# Changes to a minibinder against an NAD(P)H-dependent oxidoreductase

The target is an NAD(P)H-dependent oxidoreductase from Pseudomonadota, possibly a single domain of it.

Target sequence: MTSPDEKPDNILVVSCHPLERSLCRDLCNHVMERIGSSDHRLNHLDLYEAGFDPVLSASERATYKEPQYLSGAVDKQVRALLEADMLILVFPVWWFGFPALLKGWFDRVWAPGIAYDHGENAGPIKPRLMKLRHCVAVTTMGSPWWVDRFVLGRPVRKVLSRAILGACAPKCRFRMLTLYGADAVARRDVEQFKRRIDGVLTGVLNQGRES

Starting binder, 94 residues: DLIAKLLDEEELSENPEENMEKIARILMDLYQELVAEKENGGGGSEEYKEKVKEFMALLVLAQEIKEKLDDDDDEDDKEELEDYIRDLEKEFSQ

The predicted pose of the binder on its target:
């Protein structure tokens, strides 16, 4: 139930895993069930099921400095992003980075004229995603927590929060939840992780569009 | 003491980022030694148990340093550390 002063939010869930049965898909289903019990509107983009092409084409790239980016092949994904009040990403961390399809979704959809504008007179870029207020990343990782934290310095978290959201969505509050050691997790660990997801989602879904 | 012994070979600098890089390298080397010792049937020896204690102490130190220097803290980090140490005690120390 949303607060009496607010309209339902549009929630975009983007998921990315090649297998029909996976820990990542199980977590995505859990997220969608939690949203489904709310008054908010759910839009789910499953990048593998959609057959999303990650390759930014030469013709698309050539229009980066033109008044209008050539977005026709990804118009549906562009509309889903522009309509979102909340973004939830559900993906495995591979090579301490994004899976290729998810990276391609950023490359092709978070483009100039959509997610940001070029700066005037060589100034800083200008963000466009002003209504995006929450982003939650729900991820899995084969590595132990201390490798991510101490050895690599959380590169996925930094790129997503500082580079992508920082440049494009200045009002967006970000949380990242990672289930470490994913190849050897017990059922109990997965259920505990789902409870952490519920705690985060309850807070975010109840707040809605706080200014 | 164990931490001071390990770091004595890698002299701490005034730069916290350099210290974290040294600690990360030591963690990686020590973990590889622990895994190799376990695979060769050395688990349970006093030397192996001492290395496990050193590894756990270094994890605690690394987290303390990161908490003081990195505003990229995650409220779950303390729980992750505690859970990993508990599992490590169970897995490698018997």
């Amino acid at each position: 139930m949303t607060s009496p002063d607010e309209k339902p939010d549009n929630i975009l869930v983007v998921s990315c895993h090649p297998l029909e049965r996976s820990l990542c898909r199980d977590l995505c289903n859990h997220v969608m069930e939690r949203i489904g019990s709310s008054d908010h509107r759910l839009n789910h983009l499953d990048l593998y099921e959609a057959g999303f092409d990650p390759v930014l084409s030469a013709s698309e790239r050539a229009t980066y400095k033109e008044p209008q980016y050539l977005s026709g092949a990804v118009d549906k994904q562009v509309r889903a992003l522009l309509e979102a009040d909340m973004l939830i990403l559900v993906f495995p961390v591979w090579w301490f980075g994004f899976p290729a399809l998810l990276k391609g979704w950023f490359d092709r959809v978070w483009a100039p004229g959509i997610a940001y504008d070029h700066g005037e007179n060589a100034g800083p870029i200008k963000p466009r995603l002003m209504k995006l207020r929450h982003c939650v990343a729900v991820t899995t990782m084969g590595s132990p927590w201390w490798v991510d934290r101490f050895v690599l310095g959380r590169p996925v978290r930094k790129v997503l929060s500082r580079a992508i959201l920082g440049a494009c969505a200045p009002k967006c509050r970000f949380r990242m939840l990672t289930l470490y050691g994913a190849d050897a997790v017990a059922r109990r660990d997965v259920e505990q992780f789902k409870r952490r997801i519920d705690g985060v989602l309850t807070g975010v879904l109840n707040q809605g569009r706080e200014s | 003491d164990l931490i001071a012994k390990l770091l004595d070979e890698e002299e701490l600098s005034e730069n916290p980022e350099e210290n974290m890089e040294k600690i990360a390298r030591i963690l990686m080397d020590l973990y590889q030694e622990l895994v190799a010792e376990k695979e060769n049937g050395g688990g349970g020896s006093e030397e192996y148990k001492e290395k496990v204690k050193e590894f756990m102490a270094l994890l605690v130190l690394a987290q303390e340093i990161k908490e003081k220097l990195d505003d990229d803290d995650d409220e779950d980090d303390k729980e992750e550390l505690e859970d990993y140490i508990r599992d490590l005690e169970k897995e490698f120390s018997q």

The target site combines a hydrophobic helical patch (Trp145, Trp146, Phe150, Val151) with Tyr180 on a strand and positive charges from Arg149, Arg154, Arg157, Arg162, Arg175 and Arg196. The binder meets it with helix 3, helix 4, an acidic loop and helix 5. Below, residues numbered above 94 are the target's and all others are the binder's.

Structures and effects on binding alike come from computational prediction, not measurement. Each mutant is made from, and compared with, the parent, meaning the best design so far.

## L27Y, M28L, L59W and E75Y

These changes bring a large predicted loss. In the parent, Leu27 and Met28 on helix 3 and Leu59 on helix 4 surround target Trp146, while Glu75 pairs with Arg175. Larger rings may crowd the patch, but the mutant cannot be placed reliably enough to tell.

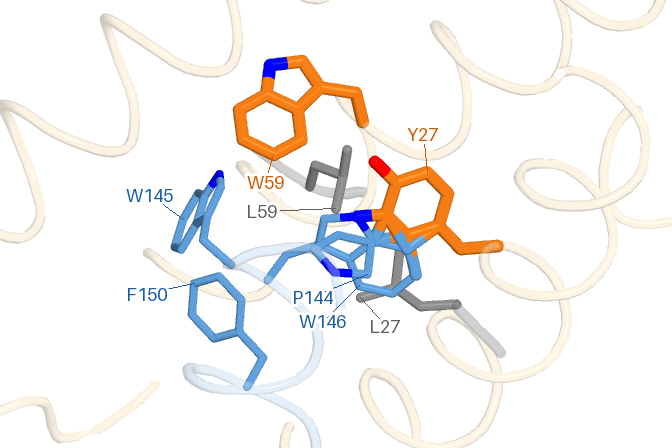
L59W and L27Y beside target Pro144, Trp145, Trp146 and Phe150, with old side chains gray, new ones orange and target residues blue. These views use one predicted model apiece and draw its polar contacts as dashes; a bond that most other predictions lack is treated as absent in the text.

## A62Y, Q63E, D70P and D72E

Predicted affinity falls sharply. The parent's Ala62 and Gln63 lie against target Phe150, and loop residue Asp72 engages Arg154 and Arg157. No dependable complex emerges, so crowding by tyrosine and loop restriction by proline remain guesses.

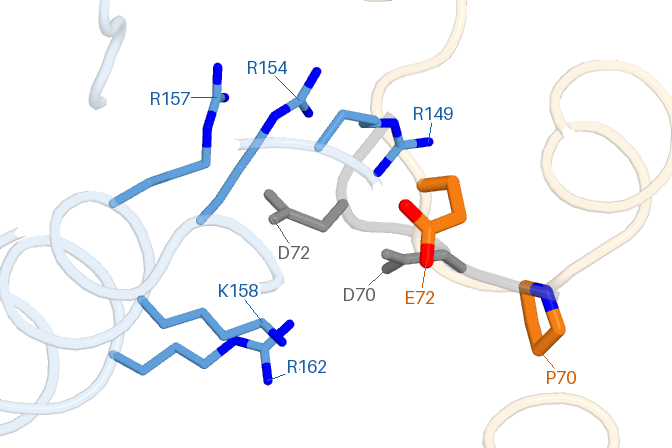
D72E and D70P, overlaid on the parent's pose, near target Arg149, Arg154, Arg157 and Arg162.

## A24L, A62M, Q63F and D72E

This mutant is inferior by the score. Leu24 and Met62 touch target Phe150, but Met20 and Leu27 lose it, and Phe63 turns to Trp145. Glu72 gives up the aspartate's bonds to Arg154 and Arg157. The added bulk seems to displace existing packing.

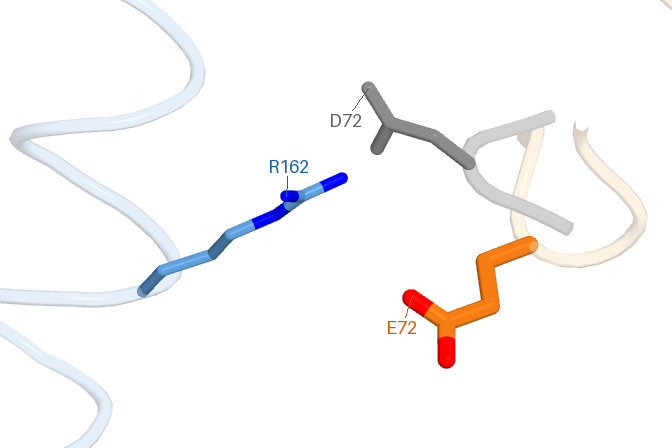
D72E near target Arg162, with the parent overlaid on the new pose.

## L27A and E67D

The pair is predicted to impair binding. Ala27 keeps target Trp146 but no longer reaches Phe150, and Asp73 loses its salt bridge to Arg149. Position 67 has no lasting contact either way, making the shortened leucine the likelier cause.

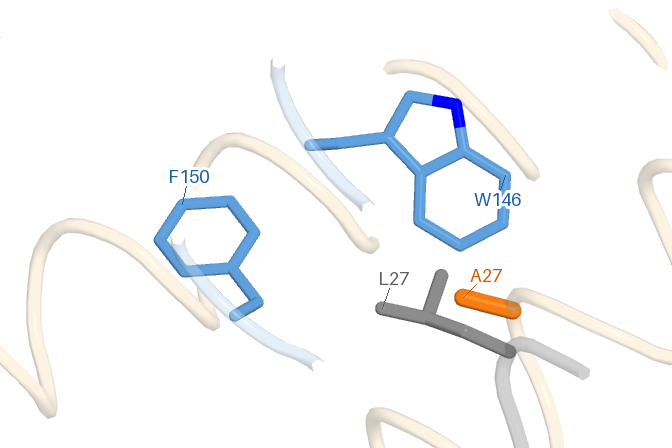
L27A beside target Trp146 and Phe150.

## Q63Y and E75Q

Predicted binding is about unchanged, and the parent stays. Tyr63 only grazes target Phe150, where glutamine packed, and Gln75 drops the salt bridge to Arg175. Neither original contact appears essential.

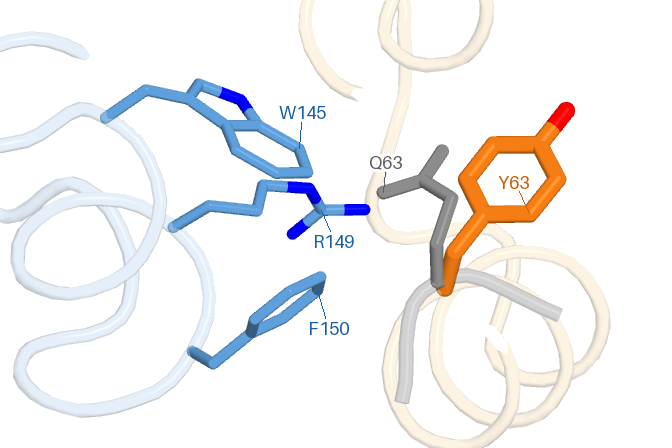
Q63Y beside target Trp145, Arg149 and Phe150.

## L34I and Y84K

The mutant scores about level with the parent and is not kept. On helix 5, Tyr84 packs against target Pro144 and Trp146 and hydrogen-bonds to the latter. Lys84 instead lies on Trp145, close to the like charge of Arg196. New packing by Leu81 and Ile85 may compensate, while position 34 stays off the interface.

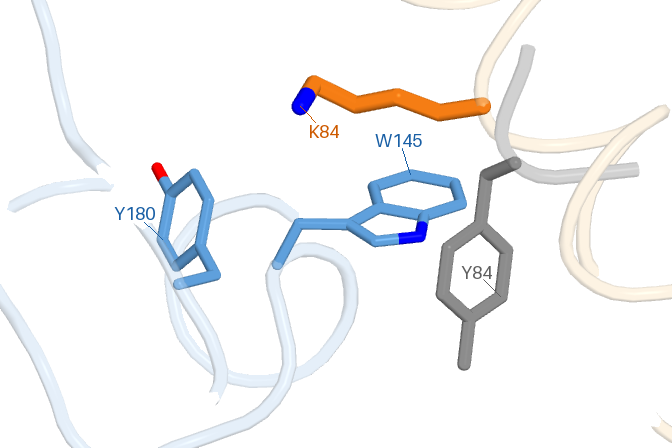
Y84K near target Trp145 and Tyr180, with the parent overlaid on the new pose.

## E11F and L81F

The result is a predicted gain, and both changes carry forward. Where Leu81 on helix 5 touched only target Trp145, Phe81 spans Trp145 and Phe150. Leu59 and Tyr84 also pick up Trp145. Position 11 makes no sustained contact, so the gain probably comes from fitting a ring against the target's aromatics.

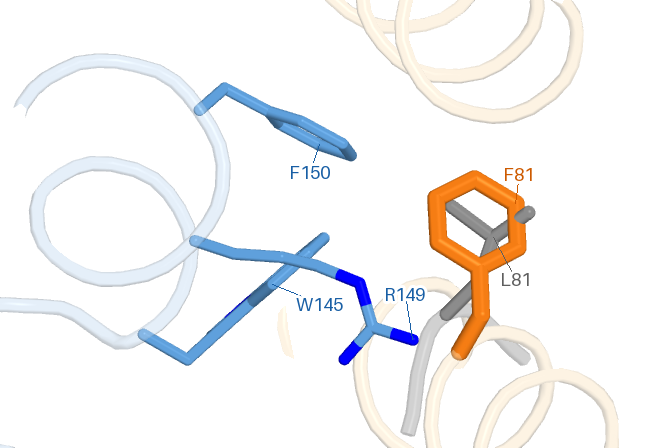
L81F near target Trp145, Arg149 and Phe150, with the old binder overlaid on the new pose.

## D74I and F81K

Against the new parent, predicted affinity falls steeply. Lys81 retains target Trp145 but not Phe150, Ile74 cannot keep the loop's salt bridge to Arg157, and the binder shifts. Removing an acid and adding a base plausibly suits this arginine-rich surface poorly.

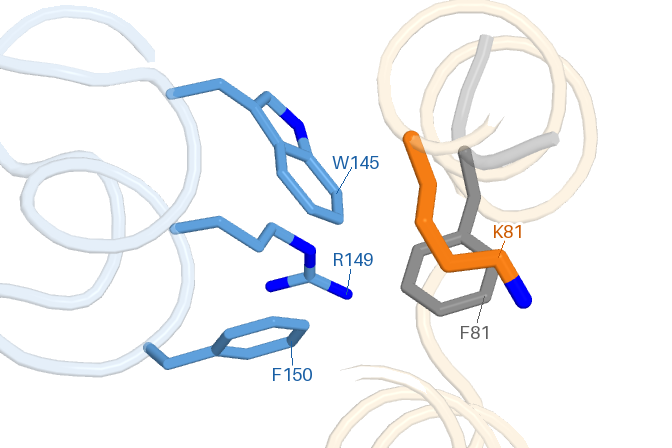
F81K beside target Trp145, Arg149 and Phe150.

## F81H and L88I

These changes give a predicted loss. His81 touches target Trp145 and Arg149 and hydrogen-bonds to Arg154, but leaves Phe150. Ile88 settles on Trp145 as Leu59 loses it. The smaller, polar ring seems an incomplete substitute for phenylalanine, though it is not tested alone.

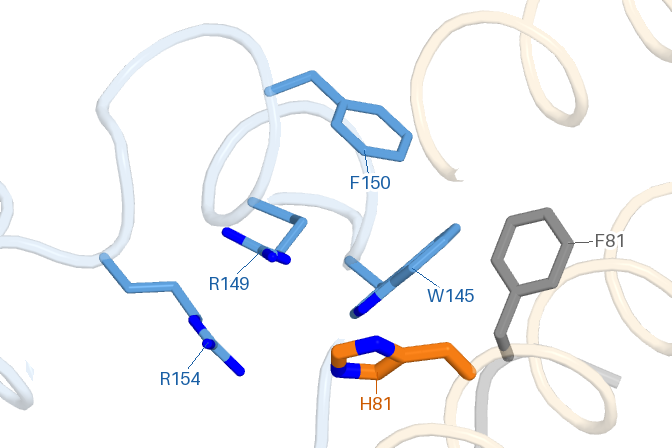
F81H beside target Trp145, Arg149, Phe150 and Arg154.

## L27F, M28V, D76Q and D77Q

By the score, this mutant is far inferior. Phe27 preserves the leucine's contacts, but the short Val28 loses target Trp146 and Val151. On helix 5, Gln76 releases Arg175, and Gln77 replaces salt bridges to Arg149 and Arg154 with hydrogen bonds. Lost packing and lost charge may both contribute.

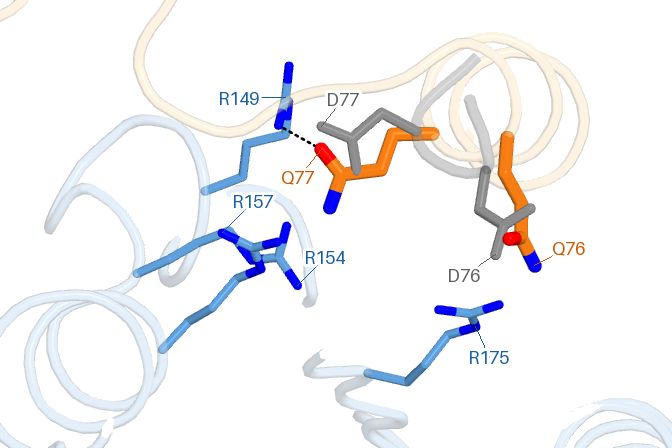
D77Q and D76Q among target Arg149, Arg154, Arg157 and Arg175.

## A24M and K66L

A large predicted loss follows. The parent's Ala24 sits against target Val151, and Lys66 lies along Arg149 and Phe150. Methionine may be too big for its place, but the mutant's placement is too uncertain for contacts to explain the result.

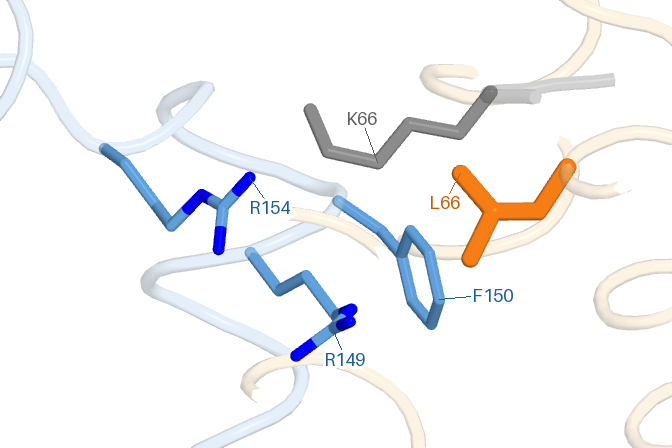
K66L, overlaid on the parent's pose, near target Arg149, Phe150 and Arg154.

## L27R and D77E

This pair is predicted to impair binding severely, leaving no trustworthy pose. Arginine puts a charge where Leu27 meets target Trp146 and Phe150, a likely penalty. Glutamate keeps the charge of Asp77, though its extra length could disturb pairing with Arg149 and Arg154.

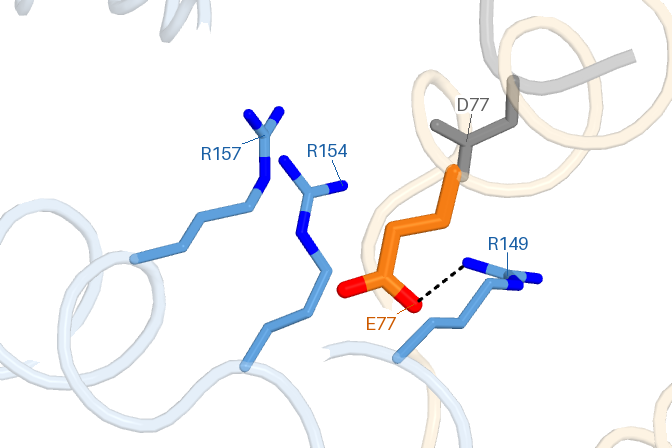
D77E beside target Arg149, Arg154 and Arg157.

## M28W, D72W, D76S and Y84W

Predicted affinity falls. Trp28 holds target Trp146 but loses Val151, and Ser76 reduces the Arg175 salt bridge to a hydrogen bond. Trp72 merely brushes Arg149, while Trp84 repeats the tyrosine's packing on Trp145 and Tyr180. The large rings apparently add too little to offset the lost acids.

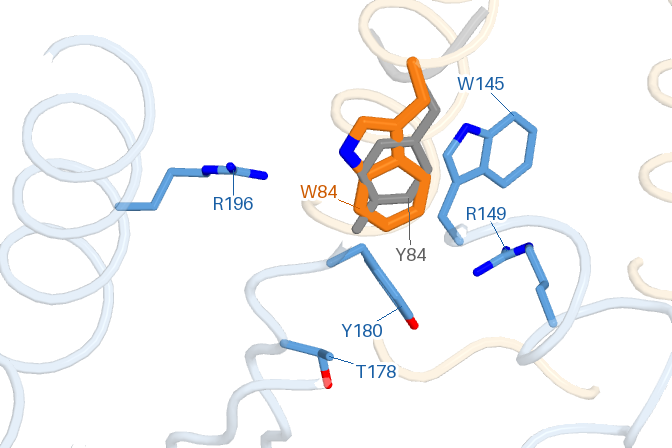
Y84W near target Trp145, Tyr180 and Arg196.

## A62F and Y84I

The mutant scores as far inferior and has no reliable placement. Phe62 puts a ring where alanine already meets target Phe150, and Ile84 removes the ring that lay on Trp145 and Tyr180. Either could be responsible.

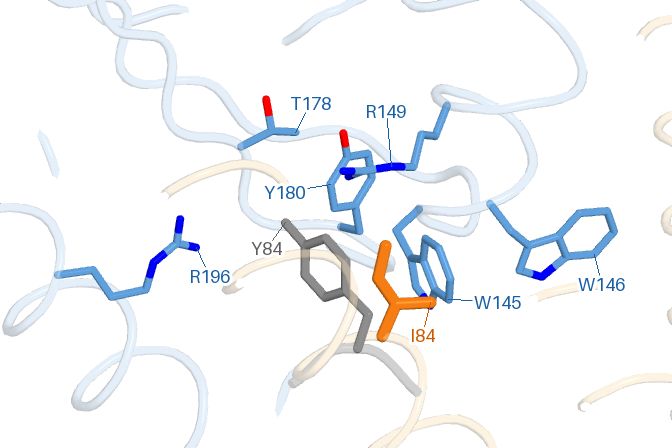
Y84I, overlaid on the parent's pose, near target Trp145, Trp146 and Tyr180.

## K66R and D77L

Here the predicted loss is large. Leu77 rests on target Arg154 without the aspartate's salt bridges, and Arg66 sits near the like charge of Lys158. The binder moves, taking Phe81 off Phe150 and Tyr84 off Tyr180. Asp77 may help hold helix 5 in register.

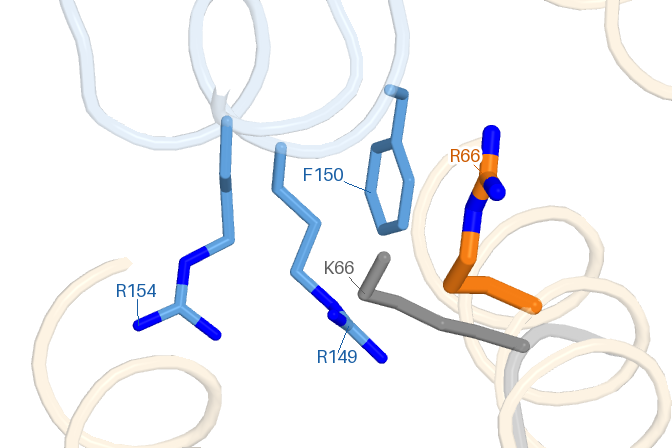
K66R beside target Arg149, Phe150 and Arg154.

## K66E and K78R

Predicted affinity rises, and this mutant becomes the parent. Lys66 on helix 4 sat near the positive target Arg154, whereas Glu66 forms a salt bridge with it and still touches Phe150. Arg78 makes no persistent contact, so turning repulsion into attraction is the likely explanation.

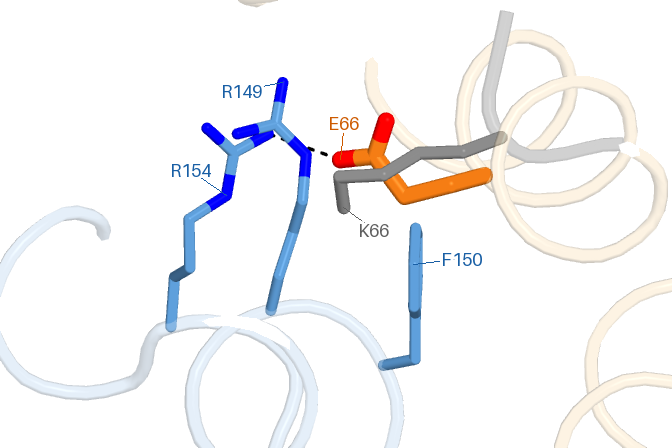
K66E beside target Arg149, Phe150 and Arg154.

## Y31W, D73Y, D76E and Y84H

Together these are predicted to improve binding, and all are kept. The longer Glu76 forms a salt bridge with target Arg175, which Asp76 hardly reached in this parent. Trp31 maintains packing on Trp146, and His84 on Trp145 and Tyr180. Tyr73 surrenders a salt bridge to Arg154, while Glu66 gains one to Arg149. No single change can be credited.

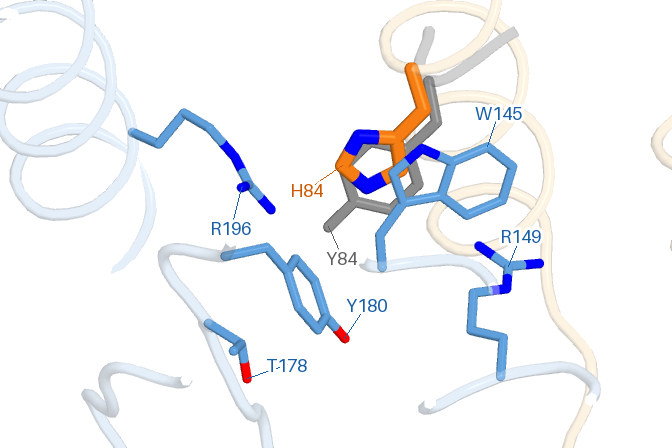
Y84H near target Trp145, Tyr180 and Arg196.

## The resulting design

The best design carries E11F, Y31W, K66E, D73Y, D76E, K78R, L81F and Y84H. It is far superior to the start by the score, and its interface is predicted with confidence.

Final sequence: DLIAKLLDEEFLSENPEENMEKIARILMDLWQELVAEKENGGGGSEEYKEKVKEFMALLVLAQEIEEKLDDDYDEEDREEFEDHIRDLEKEFSQ

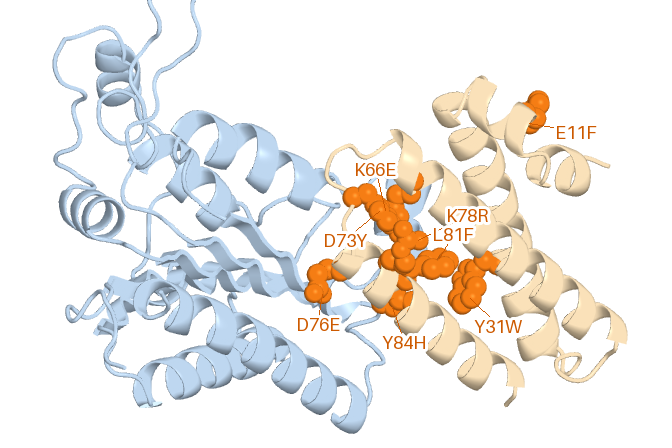
The final complex, with the target pale blue, the binder pale orange and side chains that differ from the start as orange spheres.

## What the predictions favor

The predictions favor a close-fitting hydrophobic face against the target's helical patch. Binder Leu27, Met28, Trp31, Phe55 and Leu59 enclose Trp146, Met20 and Ala62 meet Phe150, and Ala24 meets Val151. Phenylalanine at 81 spans Trp145 and Phe150, with His84, Ile85 and Leu88 also covering Trp145.

They also favor acids that reach the target's arginines: Glu66 for Arg149 and Arg154, Asp77 for Arg154 and Arg157, Glu76 for Arg175, and the loop's Asp70 and Asp72 for Arg162. Positions 63, 75 and 84 appear to allow some variety.

Mutants fare worse in prediction when they enlarge Ala24 or Ala62, replace Leu27, Met28 or Asp77, or put a polar or positive side chain at 81. Every change was made alongside others, so these preferences are inferences from combinations.